# Reading the strand edge of a fungal DUF1749 protein

The surface in question is the edge of a β-sheet, flanked by hydrophobic patches and polar loops, on a DUF1749-domain-containing protein from Pleosporineae. A 75-residue minibinder covers it by laying its third strand along that edge, a helix beside it and an N-terminal loop further off. Nothing here has been assayed: the structures and every effect on binding are a model's predictions.

Target sequence: MAHPGTAHKYSEKLIAFEHAGTHSSNNKDTPNTLLWIGGLGDGLLTVQYPSTIAQSLSPNWAIAEVLLSSSYKGWGTSSLAKDARELAQCVEYFRNLRPRKMIVLMGHSTGCQDIMEYLVGAGHDTRPLINAAILQGGVSDREAWTFLLDSEEEKQSCAAVLAEAERLIASGKSLEVVPRTNNIVQKELGAPISAYRTHSLLAKDGDDDYFSTDLEDATLRPRIRLCMGARINGRY

Starting binder: DERIFDPEPEVISGDDDDDDRSVSIDEFRFDNGIIIYIVTRDISPKGVRFIVTIKIIVRDDNPDIRDLIPALIRI

Co-folded model of the target and the binder:
């Protein structure tokens, strides 16, 4: 199916695809813009509902799907920190080159981790301000595997992959891809996964670990405070 | 394309005859001007429970943000 819209090149190699919607027939006002971020394995048009939202939005809103270098099969060798830097470039584009009245980030599934990184991760105080954040179905990467892996053998395979990743990190080889032979995560998602990203996704307190139910209050409280502070990146 | 970490749908097994698809919108206002909307949509088919939750964190009270909610509940 063809999806009418506008491709915005927000960096040298990356676009945001803005769906045509109710706003596109009215060129009198600059719209507010919802920037949509898919989960692991997602890319442009891999999830159906952003096009449905585009047809339902009031004329003063647009929705754009953001392509990241981590989109499709790129997620396993990237990081949330890199995603946050690319999202900052996208927000800069819609603030300065194609100015929008309000900018809202929306995360789908594991894309919610990108929003958390944007808001509370290292460098958050230097990133452009957004007006709101929408978290749709935020899910723990680490806990999701316990629902998918039914057998004790599968759980031990996952633990072994994490242990291998930790050994590689300890030896200064964090960017090396974990071997495929026992990597159930790589088998299920079909992407190469670095030792860093394996730890980030699977370890307690890994960099992706924003939504797990066993996180300590000492970890959660500063994140909540930054999200709920005086403003989402809005203070002088 | 296999989206294992896609939270939609959230599968809850049960013997539930609930055909109603309901939406609840909970609003939490804080003294610093932050508003959190929690939009919960129960889209459970017969015998399987699907619950979709959307959290909206708003820096300043703005009616344009509230205009998003009707579109979001159609997901």
């Amino acid at each position: 199916m063809a999806h009418p819209g506008t491709a915005h090149k927000y960096s040298e190699k990356l676009i945001a695809f803005e769906h045509a919607g109710t706003h596109s027939s009215n060129n009198k006002d600059t719209p507010n813009t919802l920037l949509w971020i898919g989960g692991l394995g997602d890319g442009l048009l891999t999830v159906q509902y952003p096009s449905t939202i585009a047809q339902s939005l009031s004329p003063n809103w647009a929705i754009a799907e953001v392509l990241l270098s981590s989109s499709y099969k790129g997620w396993g060798t990237s990081s949330l920190a890199k995603d946050a830097r690319e999202l900052a470039q996208c927000v800069e584009y819609f603030r300065n080159l194609r100015p929008r009245k309000m900018i809202v980030l929306m995360g789908h599934s594991t894309g919610c981790q990108d929003i958390m990184e944007y808001l509370v991760g290292a460098g958050h105080d230097t990133r452009p301000l957004i007006n709101a954040a929408i978290l749709q179905g935020g899910v723990s990467d680490r806990e999701a595997w316990t629902f998918l892996l039914d057998s004790e053998e599968e759980k031990q395979s996952c633990a072994a992959v994490l242990a291998e990743a930790e050994r590689l990190i300890a030896s200064g080889k964090s960017l090396e891809v974990v071997p495929r032979t026992n990597n159930i995560v790589q088998k299920e998602l079909g992407a190469p996964i670095s030792a860093y990203r394996t730890h980030s996704l699977l370890a307690k307190d890994g960099d992706d670990d924003y939504f797990s139910t066993d996180l300590e209050d000492a970890t959660l409280r500063p994140r909540i405070r930054l999200c709920m502070g005086a403003r989402i990146n809005g203070r002088y | 394309d296999e989206r294992i970490f896609d939270p939609e749908p959230e599968v809850i097994s049960g013997d539930d005859d609930d055909d109603d698809r309901s939406v609840s919108i909970d609003e939490f206002r804080f003294d610093n001007g932050i508003i959190i909307y929690i939009v919960t949509r129960d889209i459970s088919p017969k015998g399987v429970r699907f619950i979709v939750t959307i959290k909206i964190i708003v820096r300043d009270d703005n009616p344009d943000i509230r205009d998003l909610i009707p579109a979001l509940i159609r997901i």

Each mutant is built on the best design so far and compared with it, and its edits carry forward only if it comes out ahead. Edited residues always belong to the binder.

## The helix and the loops

Would swapping the starting design for E8D/L68R improve the modelled binding? Glu8, in a loop, grazes target His108, while Leu68, in the helix, rests on target Trp61.

Prediction: no, a setback. The model cannot place this mutant reliably. A charge in place of a hydrophobic contact may be responsible, though E8D comes along too.

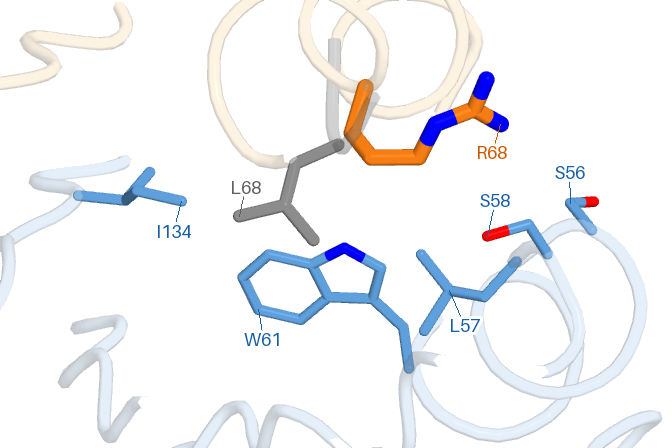
L68R near target Leu57, Trp61 and Ile134, with the old side chain gray, the new one orange and the target's residues blue. Each close-up shows one of several predicted models, with close polar atoms joined by dashes; a bond that most other predictions lack is treated as absent in the text.

Does predicted binding survive D60A/L68K intact? Asp60, in the loop before the helix, has no lasting partner, and Leu68 leans on target Trp61.

Prediction: no, it weakens greatly. No trustworthy pose emerges, and charge at position 68 is again a suspect.

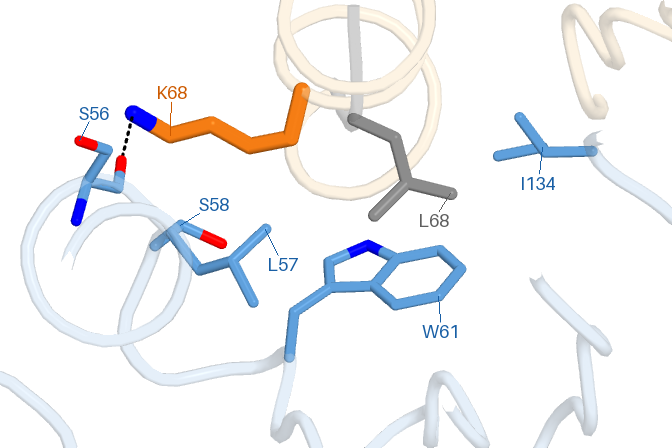
L68K near target Leu57, Trp61 and Ile134.

Assume I4V/F5M/R59V/D64N were introduced. Is binding predicted to drop? Ile4 and Phe5 share target Leu189, and Phe5 also meets target Trp145. Arg59, just past the third strand, pairs backbones with target Asn131. Helix residue Asp64 forms a salt bridge to target Lys101.

Prediction: yes, it drops. The placement becomes uncertain. Smaller hydrophobic groups and a lost charge could each contribute.

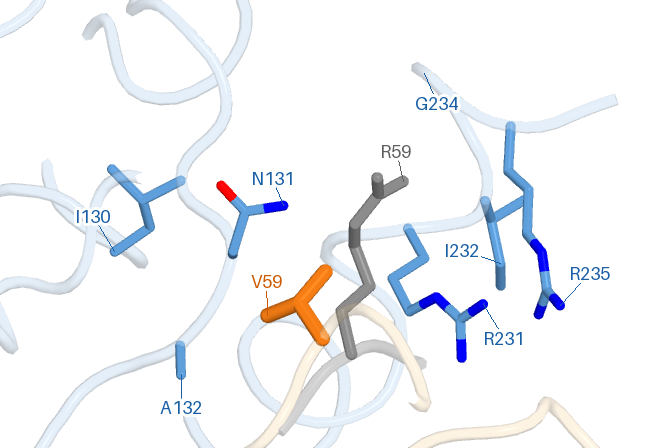
R59V near target Asn131, Ala132 and Gly234.

How would D60W/L68K change the binder's modelled engagement? Asp60 holds nothing steadily, whereas Leu68 contacts target Trp61.

Prediction: engagement weakens. Alongside Lys68, tryptophan at position 60 costs less than alanine, but with neither mutant convincingly docked, the reason is unclear.

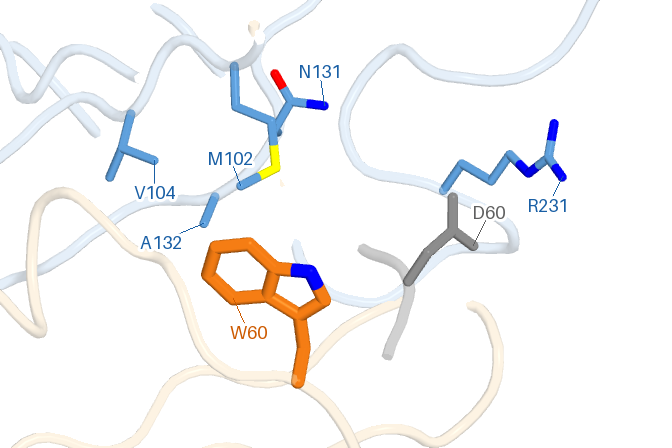
D60W, laid onto the earlier design's pose, near target Met102, Val104 and Asn131.

Would you expect I54V/D64A/L68A/A71E to loosen the hold? Strand residue Ile54 touches target Gln136. Along the helix, Asp64 bonds to target Asn32, Asn60 and Lys101, Leu68 meets target Trp61, and Ala71 meets target Ser56.

Prediction: yes, it loosens. The model settles on no dependable arrangement, plausibly because the alanines strip away both polar bonds and hydrophobic cover.

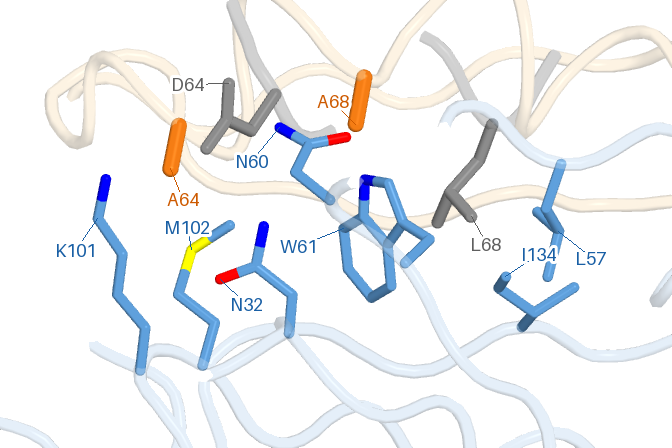
D64A and L68A, laid onto the earlier design's pose, near target Asn32, Trp61 and Lys101.

## The strands and their flanks

Is D6E/F30L/I56E/D60E expected to give the target a stronger partner? Asp6 hydrogen-bonds to target His108, Phe30 on the first strand covers target Met228, and Ile56 on the third lies against target Ile134. Asp60 has no stable contact.

Prediction: no, a weaker one. Its position is unresolved. Pressing a carboxylate against the target's isoleucine seems the likeliest cost.

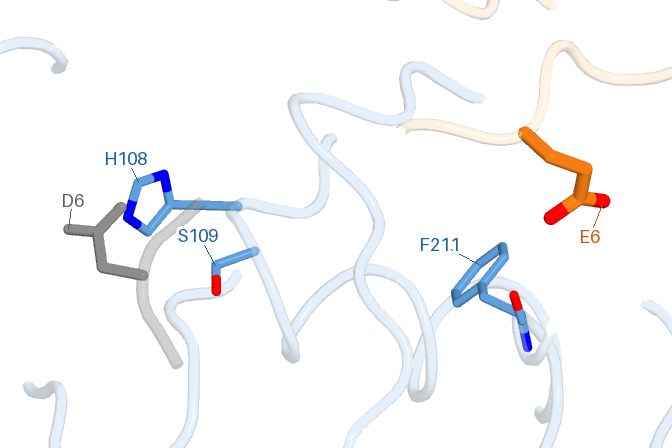
D6E, laid onto the earlier design's pose, near target His108, Ser109 and Phe211.

Would moving to D64E/P70E improve the modelled binding? Asp64 links target Asn32, Asn60, Trp61 and Lys101, while Pro70, also in the helix, has no regular partner.

Prediction: no, a lateral change. Glu64 keeps the hydrogen bonds and salt bridge, suggesting that either acid fits. As the pose shifts, binder Leu68 gains hydrophobic neighbours and binder Leu72 loses its own.

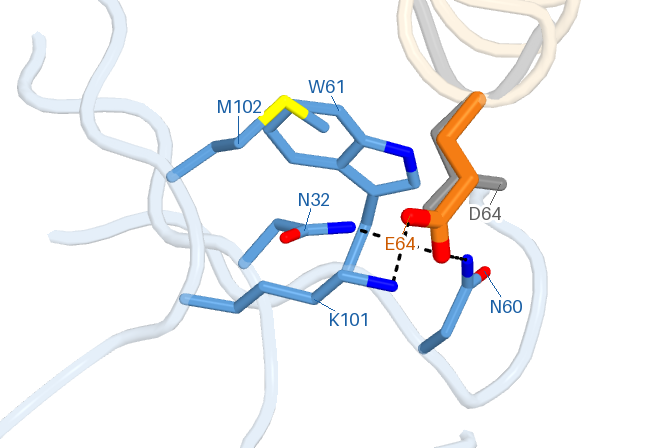
D64E among target Asn32, Asn60, Trp61 and Lys101.

Does predicted binding come through F5L/T53L/N62R/I65M intact? Phe5 nestles among target Leu40, Trp145 and Leu189, and strand residue Thr53 pairs backbones with target Gly137. Loop residue Asn62 and helix residue Ile65 both touch target Met102.

Prediction: no, it weakens. Without a credible complex to inspect, the loss cannot be traced to one edit.

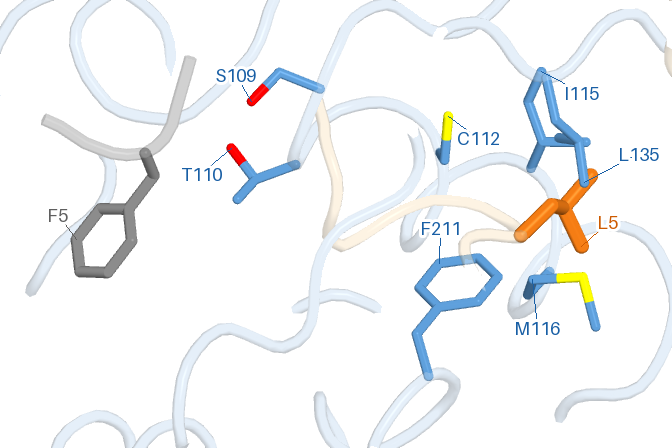
F5L, laid onto the earlier design's pose, near target Ser109, Leu135 and Phe211.

Suppose E2D/L72V were introduced. Is binding predicted to fall? Glu2 brushes target Glu188 and Leu189, and Leu72, late in the helix, sits on target Met106 and Ile134.

Prediction: no, it stays level. The pose moves and Asp2 has no lasting contact, but Val72 keeps both partners, so a smaller hydrophobic group apparently suffices.

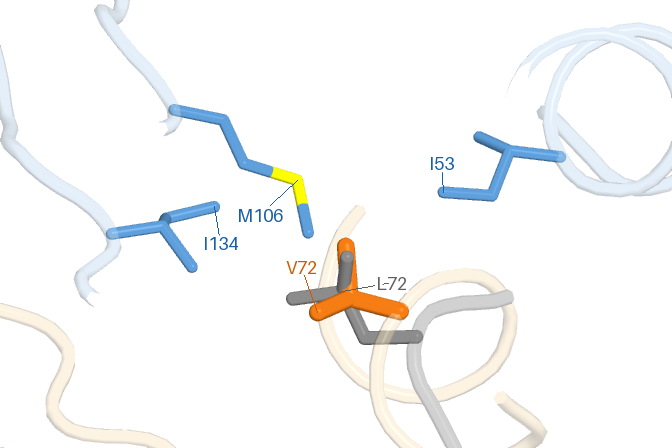
L72V beside target Ile53, Met106 and Ile134.

## The third strand and the loop beyond it

How would I56F/R59S alter the modelled engagement? Ile56 rests on target Ile134, while Arg59 bonds to target Asn131 through its backbone and touches target Gly234.

Prediction: engagement weakens. The docking is too uncertain to interpret closely, though phenylalanine might crowd the strand pairing.

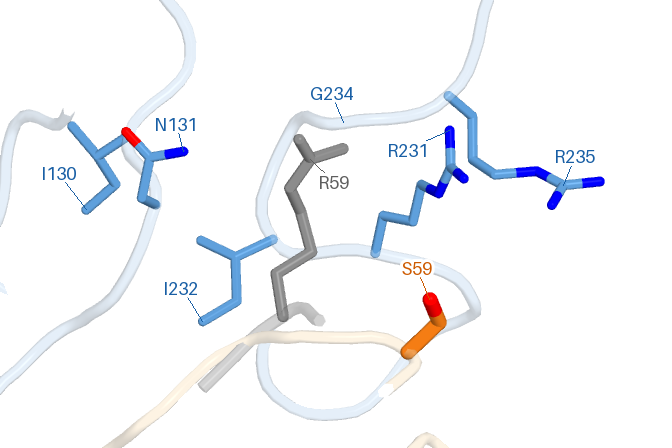
R59S, laid onto the earlier design's pose, near target Asn131, Ile232 and Gly234.

Would you expect D6E/R59Q to loosen the hold? Asp6 bonds to target His108, and Arg59 contacts target Asn131 and Gly234.

Prediction: no, the hold is about the same. Neither new residue keeps a steady contact, and binder Asn32 loses its bond to target Met228. Those interactions seem to contribute little here.

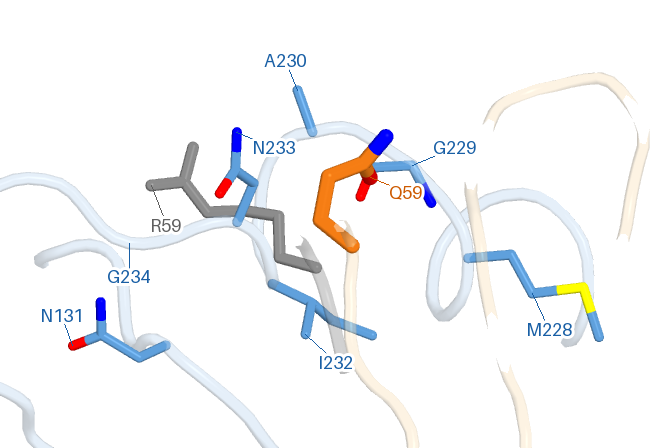
R59Q near target Asn131, Ile232 and Gly234.

Is R3Q/R59Y expected to make a stronger partner? Arg3 only skims target Asp42 and Thr46, while Arg59 lies against target Asn131 and Gly234.

Prediction: yes, a far stronger one, and it becomes the best design so far. Tyr59 keeps the backbone pairing, packs against target Leu119, Asn131 and Ala132, and hydrogen-bonds to the backbone of target Cys227. The pose shifts, bringing binder Asn32 and Ile34 onto target Ile232 and pairing binder Asp60 with target Asn131.

Tyrosine probably suits this site because its ring covers nonpolar surface while its hydroxyl can reach a polar backbone. Gln3 has no steady partner, although its contribution is not tested separately.

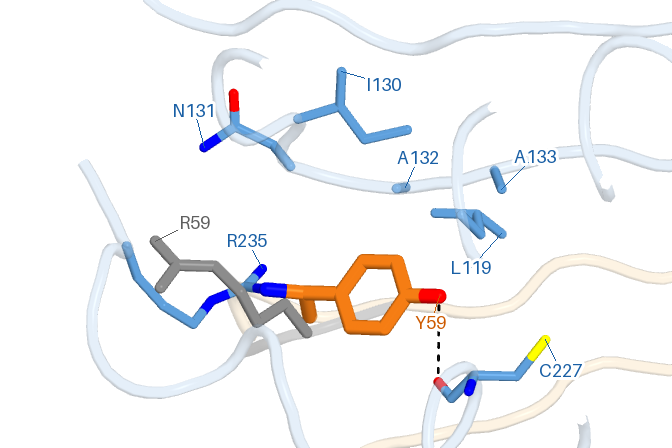
R59Y among target Leu119, Asn131, Ala132 and Cys227.

Would swapping the best design so far for K55R/L72M improve the modelled binding? Lys55 pairs backbones with target Leu135, and Leu72 contacts target Met106 and Ile134.

Prediction: no, a sideways step. Both replacements preserve those contacts, as one might expect when the chemistry stays similar. Binder Asp64 picks up a salt bridge to target Lys101, without a net benefit.

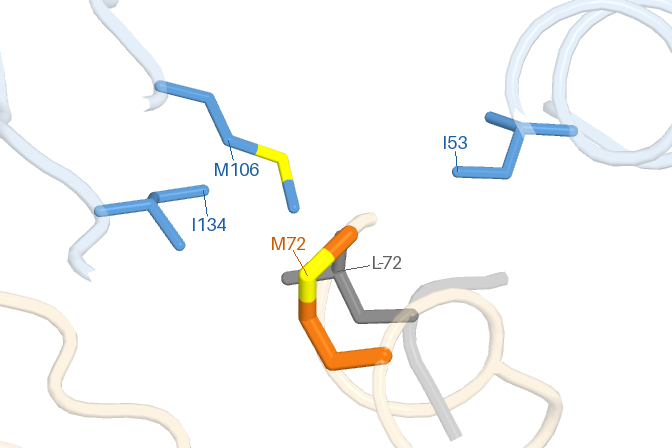
L72M beside target Ile53, Met106 and Ile134.

## The helix face and the sheet

Does predicted binding survive L68V/R74V intact? Leu68 lies on target Trp61, and Arg74, at the helix's end, scarcely reaches target Ser56.

Prediction: yes, intact. Val68 still meets the tryptophan, and Val74 settles against target Thr52 and Ile53. Position 68 seems to tolerate a smaller branched hydrophobic residue, and the added contacts bring no clear gain.

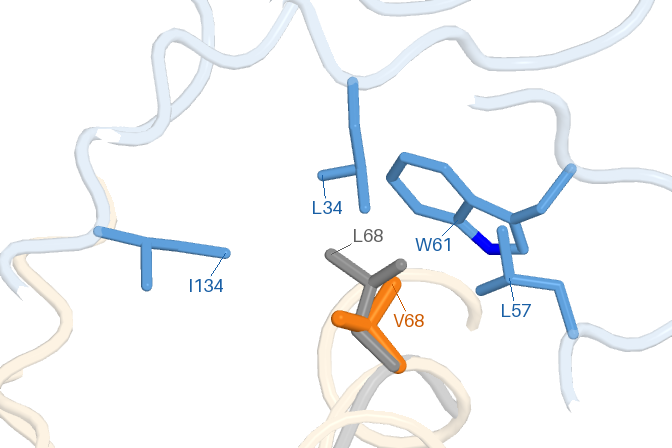
L68V near target Leu34, Leu57, Trp61 and Ile134.

Assume F30Y/V58T/I65H/A71G were introduced. Is binding predicted to drop? Phe30 covers target Met228, and strand residue Val58 grazes target Asn131 and Ala132. Ile65 contacts target Trp61 and Met102, and Ala71 touches target Ser56 and Leu57.

Prediction: yes, it drops sharply. The model finds no reliable fit. Added polarity at hydrophobic contacts could hurt, as could glycine, which tends to destabilize helices.

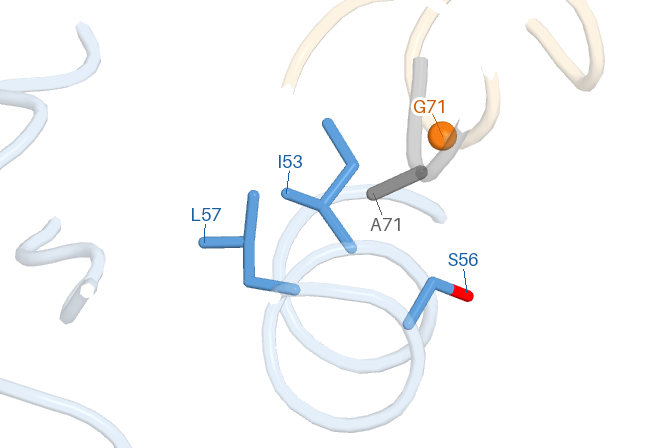
A71G beside target Ile53, Ser56 and Leu57.

How would I54M/K55I/D64E/D67E change the modelled engagement? Ile54 touches target Gln136, and Lys55 pairs with target Leu135. Asp64 contacts target Asn32, Trp61 and Met102, while Asp67, a helical turn later, has no steady partner.

Prediction: engagement strengthens, and all four edits carry forward. Met54 adds a contact with target Ile134, which binder Leu72 gives up, and Ile55 keeps the backbone pairing. Glu64 forms a salt bridge to target Lys101, and Glu67 hydrogen-bonds to target Ser58 and Asn60. Longer reach and isoleucine's preference for strands may both help, but no single edit can claim the gain.

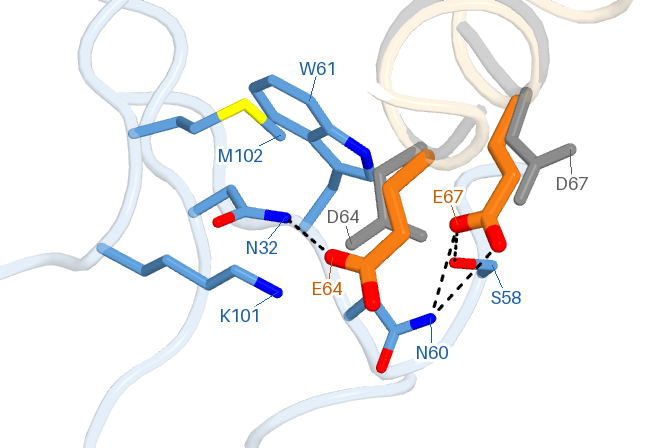
D64E and D67E near target Asn32, Ser58, Asn60 and Lys101.

Would you expect I34T/E67D to loosen the hold? Ile34, on the second strand, covers target Met228 and Ile232, and Glu67 bonds to target Ser58 and Asn60.

Prediction: no, the hold is essentially unchanged. Thr34 leaves target Ile232 but hydrogen-bonds to the backbone of target Met228, while Asp67 only brushes its former partners. Either the changes offset each other or Glu67's bonds matter little.

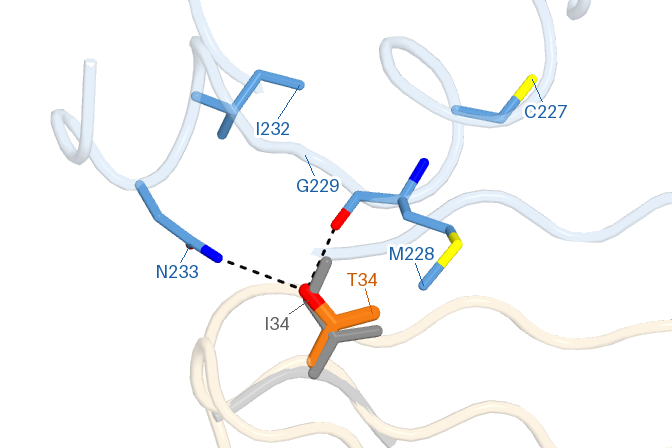
I34T near target Met228 and Ile232.

Is Y59M/L68F expected to give the target a stronger partner? Tyr59 reaches target Leu119, Asn131, Ala132 and Cys227, and Leu68 rests on target Trp61.

Prediction: no, a far weaker one. Met59 loses target Leu119 and Cys227. Phe68 adds target Leu34, Leu57 and Ile134, but the pose shifts and binder Glu64 and Glu67 lose hydrogen bonds. Removing the tyrosine probably hurts, and the bulky phenylalanine may also displace the helix.

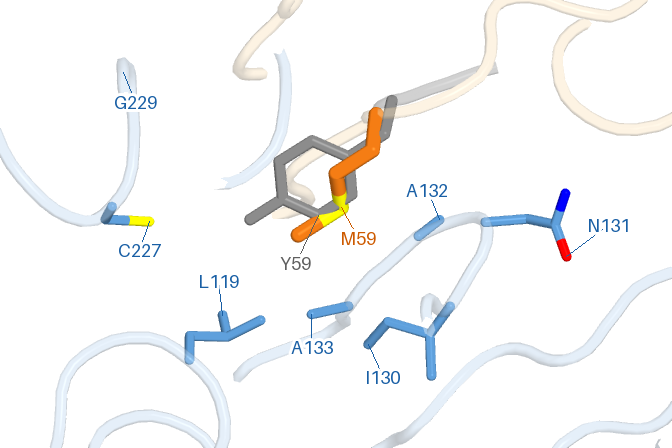
Y59M among target Leu119, Asn131, Ala132 and Cys227.

## What this surface asks of a binder

The best design overall carries R3Q/I54M/K55I/R59Y/D64E/D67E. It has a confidently modelled interface and is predicted to bind far better than the start.

Final binder: DEQIFDPEPEVISGDDDDDDRSVSIDEFRFDNGIIIYIVTRDISPKGVRFIVTMIIIVYDDNPEIRELIPALIRI

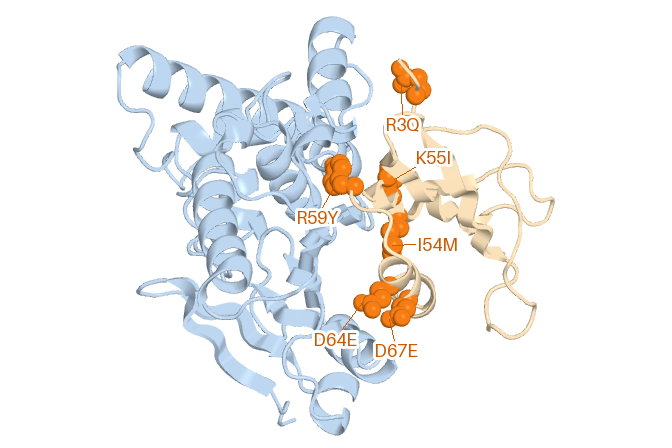
The final complex, with the target pale blue, the binder pale orange and side chains that differ from the start shown as orange spheres.

The predictions favor a strand whose backbone, at binder positions 53, 55 and 57, pairs with target Gly137, Leu135 and Ala133. Between these, hydrophobic Met54 and Ile56 cover target Ile134. Just beyond, tyrosine is the favored residue at position 59, bridging target Leu119 and the backbone of target Cys227.

On one flank, binder Phe30, Ile34 and Ile36 cover target Met228, with threonine tolerated at 34. On the other, the helix does best with aliphatic side chains at 65 and 68 against target Trp61, and at 72 against target Met106. An acid at 64 suits target Lys101, while glutamate at 67 looks optional. The N-terminal loop makes no steady contact in the final model.

Since edits always arrive in groups, the cautions are inferences. The predictions favor keeping charge away from positions 56 and 68, retaining the acid at 64, and avoiding both extremes of size at 68, alanine and phenylalanine, so that the helix keeps its hydrophobic and polar contacts together.